# An antibody Fv against a DUF4406 protein

The target is a DUF4406 domain-containing protein, and the site is a surface where helices meet strands and loops near its C-terminus.

Target sequence: MNRIYIAGPMSGVPGLNYPEFNSVAKGLRELGYHVENPAENTPPTCGSWEGYMRLAVAQLVTCDEIHMLRGWRQSRGALVEHRLAVDLGLLVSGAPA

Starting Fv: VH: QVQLVQSGAEVKKPGASVKVSCKAFGYTFTDSVIHWVRQAPGQGLEWVGWINPYNGYTRYAQKFQGRVTMTRDTSISTAYMELSRLRSDDTAVYYCARFRLIYDEKFDSWGQGTMVTVSS VL: DIQMTQSPSSVSASVGDRVTIACQASQYYGIYANWYQQRPGKAPQLLIYADDTLQSGVPSRFSGSGSGTDFTLTINSLQPEDFATYYCQQMFASRATFGGGTKLEIK

Antibody residues are marked HC (heavy chain) or LC (light chain) and numbered sequentially along each chain; unmarked residues belong to the target. Initially, the LC loops face the helix around V24 and the loop residue R70, while the HC loops reach the strand carrying L91 and V92. Each candidate is compared with its parent, the best design so far. All structures and binding outcomes here are computed by a prediction model rather than measured.

## The light chain at the helix and R70

The first candidate combines HC Y103N, LC Y32L and LC F92Y. HC Y103 rests on V92, LC Y32 on R70 and P96, and LC F92 among V24, G27, L28, L31 and H67. Computed binding goes down sharply. No reliable pose emerges, and the loss cannot be assigned to any one mutation.

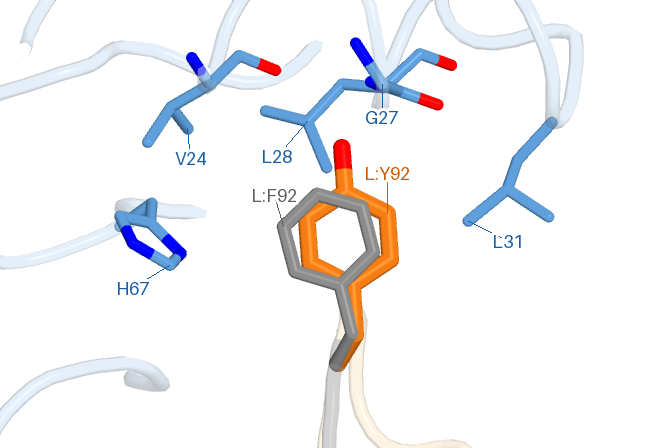
LC F92Y overlaid on the parent's pose beside V24, G27, L28, L31 and H67, with the old side chain gray, the new orange and the target blue. Each close-up shows one of several predicted models, with close polar atoms joined by dashes; a bond that most other predictions lack is treated as absent in the text.

Next come HC Y57T, LC D51H and LC A93I. HC Y57 grazes N2, LC D51 forms a salt bridge with R70, and LC A93 lies against Y33. The candidate ranks far worse, and its placement is uncertain. Losing the charge pair or crowding the alanine's space could each contribute.

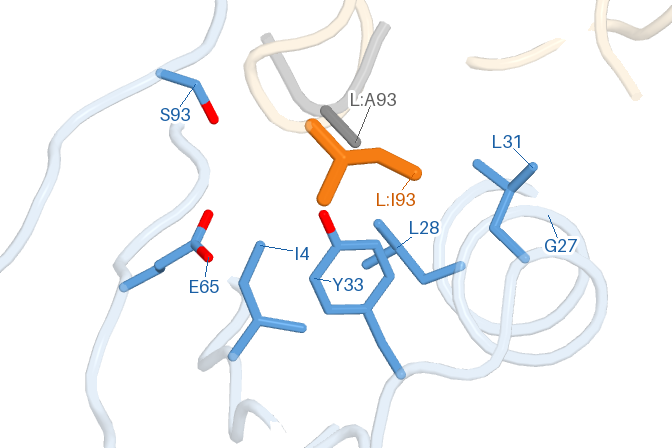
LC A93I with nearby L28, L31, Y33 and E65.

LC I31G removes a CDR-L1 side chain that only brushes R70. Predicted affinity decreases. Glycine may loosen the loop, although there is no dependable structure to confirm this.

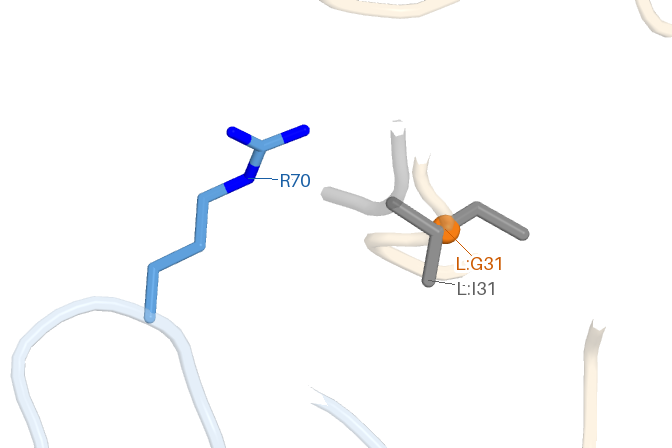
LC I31G beside R70.

## The CDR3 loops on strand and helix

HC F99N and HC I102Y both alter CDR-H3, where the phenylalanine has no stable target contact and the isoleucine leans on V92. The pair is favored by the calculation and enters the parent. HC Y102 keeps V92 and also reaches V86, while HC N99 stays off the target. The larger ring plausibly covers more hydrophobic surface, but its effect is not isolated.

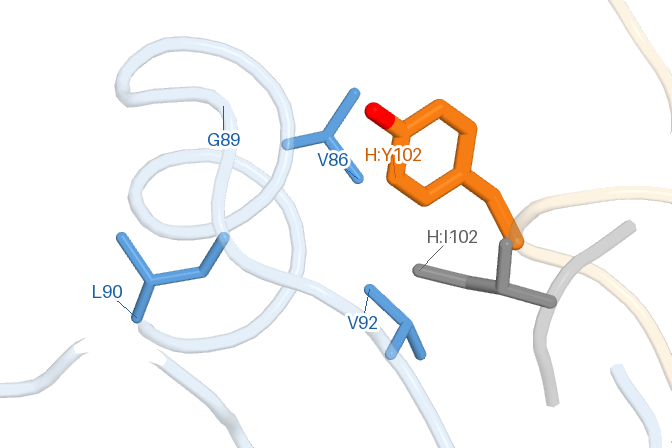
HC I102Y near V86, G89, L90 and V92, with the earlier Fv overlaid on the new pose.

LC F92L replaces the CDR-L3 ring that sits among V24, G27, L28, L31 and H67. By the model, this candidate is far less likely to bind, and its pose is unresolved. Leucine is hydrophobic too, so the patch probably needs the size and flat face of a ring, which can lie close to the helix where G27 has no side chain.

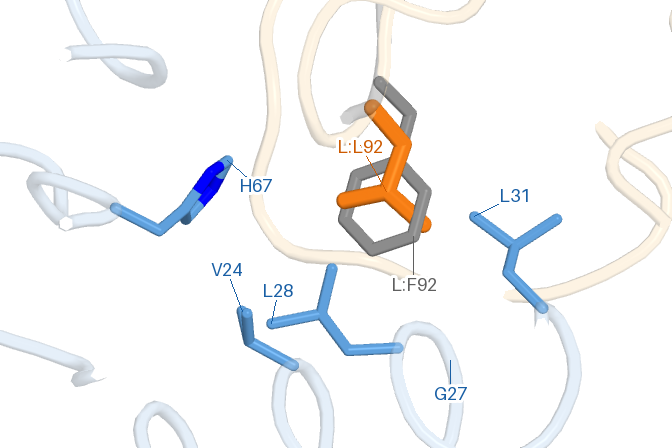
LC F92L among V24, G27, L28, L31 and H67.

Another candidate carries HC Y102V, HC E105Q and LC I31T. HC Y102 covers V86 and V92, HC E105 contacts S93 and G94 and hydrogen-bonds to the G94 backbone, and LC I31 skims H67. Computed binding goes down. The new contacts cannot be trusted, but valine's shorter reach or the loss of glutamate's charge might weaken the hold on the strand.

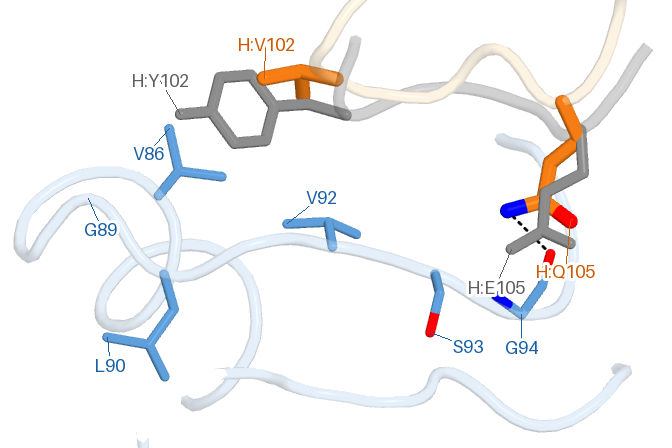
HC E105Q and HC Y102V with V86, V92, S93 and G94.

LC F92Y now appears alone, adding a hydroxyl to the ring that meets V24, G27, L28, L31 and H67. It is strongly disfavored by the calculation, which finds no convincing pose. The hydroxyl probably lacks room, or is buried without a hydrogen-bond partner.

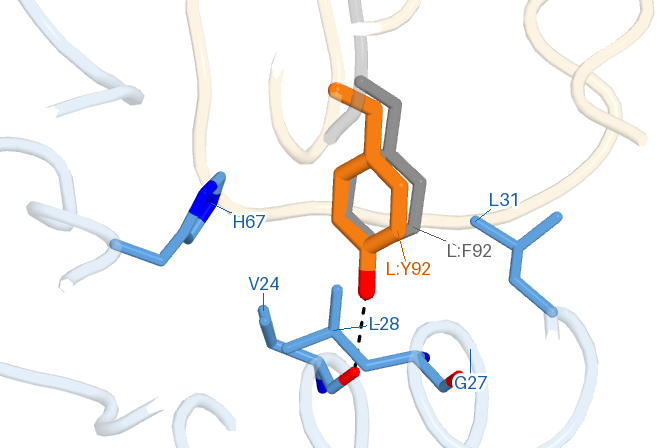
LC F92Y against V24, G27, L28, L31 and H67.

## Around the rim of the helical patch

LC Y28R changes a CDR-L1 residue that rests on E20, hydrogen-bonds to it, and makes a backbone hydrogen bond with S23. The candidate ranks worse. Arginine could in principle pair with E20, yet it finds no lasting contact, and a new bond from HC D104 to the A97 backbone does not compensate. Tyrosine's fit seems to matter more than opposite charge.

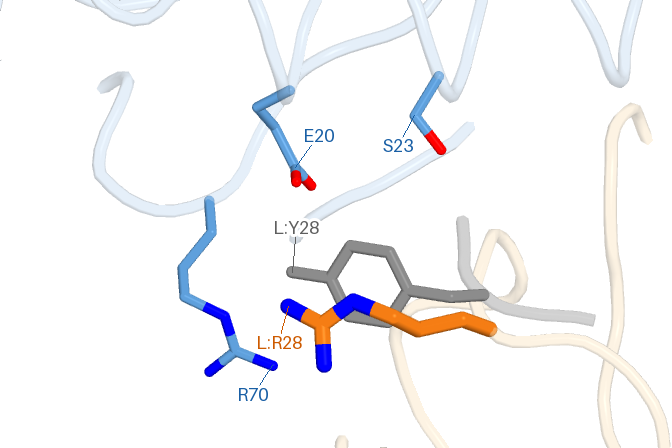
LC Y28R near E20, S23 and R70.

LC S94H enlarges a residue in only glancing contact with L91 and S93. Predicted affinity increases, and the mutation is kept. Histidine lies against L91 and hydrogen-bonds to the V92 backbone, probably bridging a gap too wide for serine. Elsewhere, HC R59 gains contact with N2, HC L101 with L91, and HC Y102 with G89.

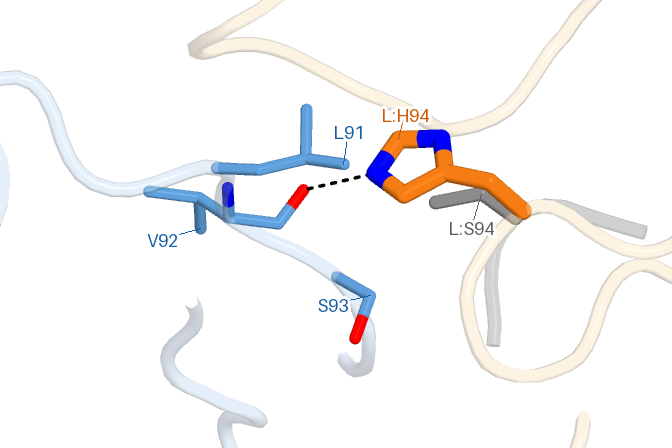
LC S94H alongside L91, V92 and S93.

HC D104L is paired with LC F92H. The aspartate touches P96 and bonds to the A97 backbone, while the phenylalanine occupies its patch around L28. Computed binding falls steeply, leaving no credible pose. A smaller, more polar ring probably suits the patch poorly, though leucine also gives up aspartate's hydrogen-bonding side chain.

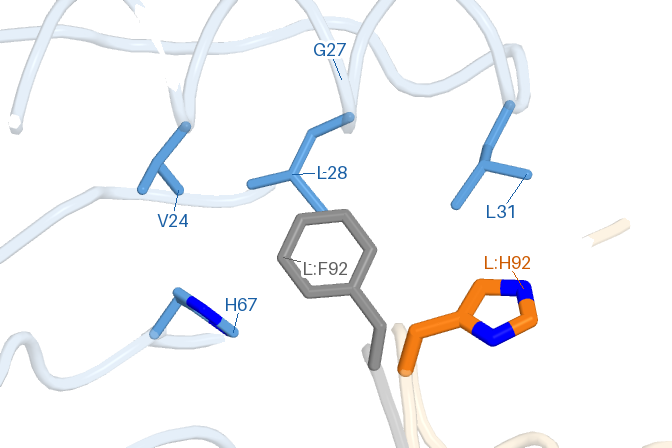
LC F92H with V24, G27, L28, L31 and H67.

HC Y57S trims a CDR-H2 ring that just reaches N2. The candidate ranks about the same, and the parent stays. Serine makes no persistent contact and HC R59 loses touch with N2, suggesting that this corner contributes little.

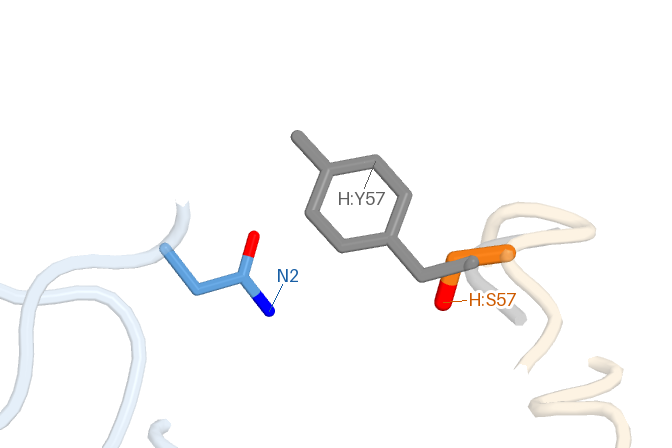
HC Y57S beside N2.

LC A93L lengthens the side chain that meets Y33. Predicted affinity decreases greatly, and the model cannot place the Fv reliably. Together with the earlier isoleucine candidate, this suggests a space too tight for bulky residues.

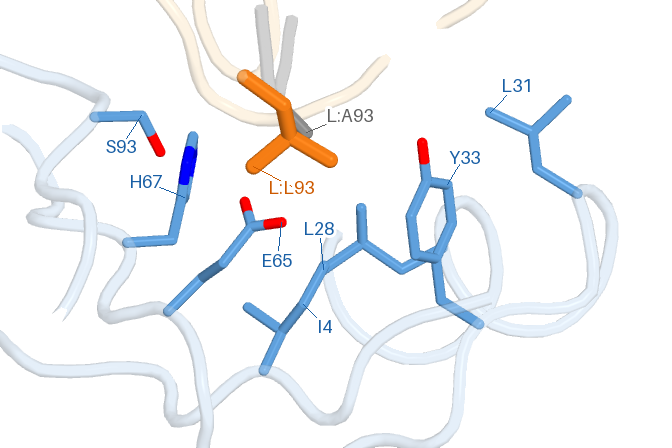
LC A93L amid L28, L31, Y33, E65 and H67.

LC I31G returns in the current parent, where the isoleucine's backbone hydrogen-bonds to R70. This time it is favored by the calculation and carried forward. Glycine keeps that bond, LC G30 gains one to R70, and LC Y28 and LC Y29 settle against S23 and E30 respectively. The HC contacts that arrived with LC S94H disappear. Flexibility may help CDR-L1 seat itself in this parent, although the contacts do not fully explain the reversal.

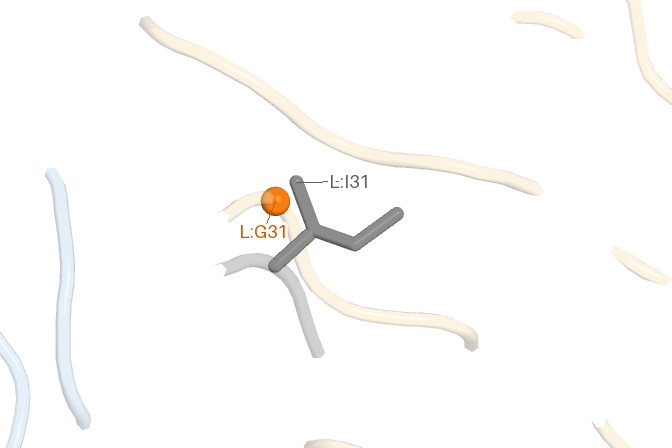
LC I31G, with no target residue near enough to be drawn.

## CDR-L3 and the C-terminal strand

LC D52S and LC A93G come together. The aspartate has no regular target partner, while the alanine lightly touches L28, L31, Y33, H67 and S93. By the model, the candidate is less likely to bind. LC G93 gains a backbone hydrogen bond to Y33, but losing the methyl may leave a gap or loosen the loop. An indirect effect of LC D52S is also possible.

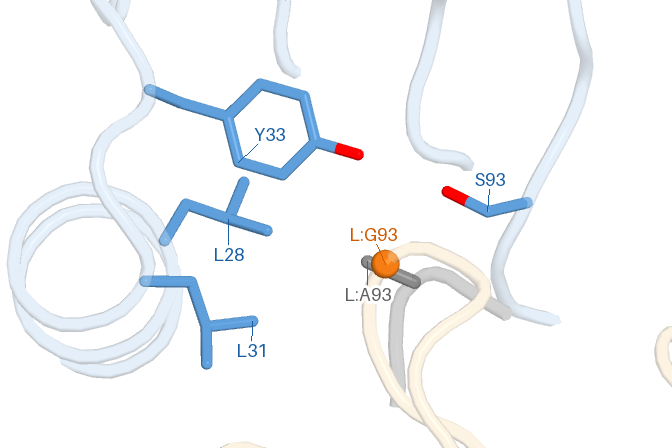
LC A93G near L28, L31, Y33 and S93.

LC A93G is then combined with HC E105D and LC H94L. The alanine has the same light contacts, HC E105 meets S93 and bonds to the G94 backbone, and LC H94 covers L91 and S93 while bonding to the V92 backbone. Computed binding goes down. HC D105 preserves glutamate's contacts and LC G93 again bonds to Y33, while LC L94 keeps the packing without the V92 bond. HC Y103 replaces HC D104 in bonding to A97, and LC Y29 stops resting on E30. The missing V92 bond and the glycine are both plausible causes.

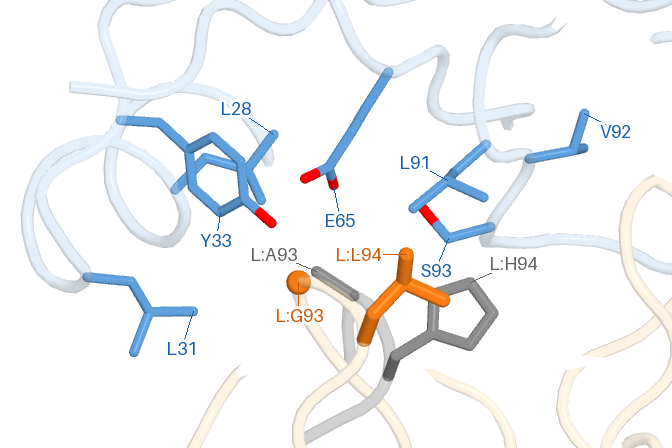
LC H94L and LC A93G with Y33, L91, V92 and S93.

## The heavy-chain edge

HC Y103E puts a charge in place of a ring that, in this parent, has no consistent target contact. The candidate ranks better and becomes the parent. Glutamate has no steady partner either; LC Y28 gains a hydrogen bond to R70, and HC D104 loses its bond to A97. These contacts offer no clear explanation.

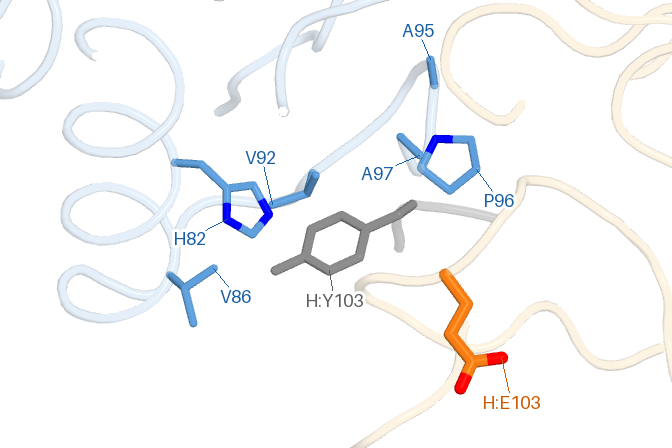
HC Y103E with H82, V86, V92, P96 and A97.

HC V33L, HC Y57N and LC T53N alter peripheral positions: the valine grazes L91, and the others have no sustained contact. Predicted affinity increases, and all three are kept. Leucine still only brushes L91, and neither asparagine engages the target. LC Y28 loses its bond to R70 and LC Y29 its contact with K26, so the interface changes leave the gain unexplained.

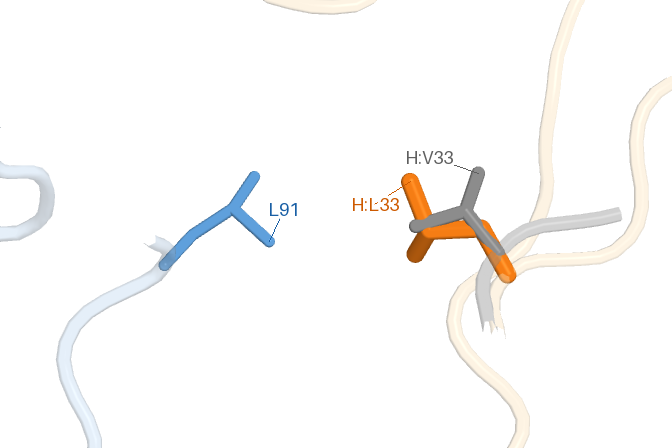
HC V33L beside L91.

## What the target wants from a binder

This last candidate is the best overall and ranks far better than the start, with a confidently predicted interface. It carries HC V33L, HC Y57N, HC F99N, HC I102Y, HC Y103E, LC I31G, LC T53N and LC S94H.

Final Fv: VH: QVQLVQSGAEVKKPGASVKVSCKAFGYTFTDSLIHWVRQAPGQGLEWVGWINPYNGNTRYAQKFQGRVTMTRDTSISTAYMELSRLRSDDTAVYYCARNRLYEDEKFDSWGQGTMVTVSS VL: DIQMTQSPSSVSASVGDRVTIACQASQYYGGYANWYQQRPGKAPQLLIYADDNLQSGVPSRFSGSGSGTDFTLTINSLQPEDFATYYCQQMFAHRATFGGGTKLEIK

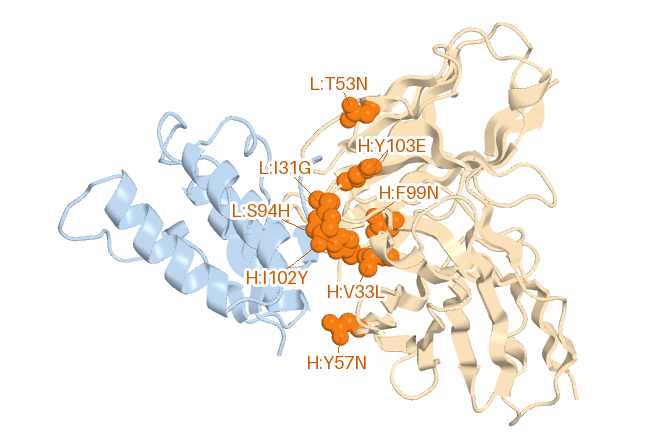
The final complex, with the target pale blue, the Fv pale orange and side chains that differ from the start as orange spheres.

On the helical patch, the predictions favor phenylalanine at LC 92, a small alanine at LC 93, and tyrosine at LC 28 facing E20. Along the strand, they favor histidine at LC 94, which offers both packing and a hydrogen bond to the target backbone. Tyrosine at HC 102 and glutamate at HC 105 also appear suitable, though that evidence comes from combined mutations.

In the modelled complex, R70 is held by the acidic LC D51, the ring of LC Y32 and the CDR-L1 backbone, where glycine at LC 31 helps only in the later parent. HC W50 on L91 and HC R59 at Y33 and E65 complete the interface but are never varied. Glutamate is favored over tyrosine at HC 103 without a steady contact.

The predictions argue most strongly against bulk at LC 93 and against replacing LC F92, even with residues as similar as leucine or tyrosine.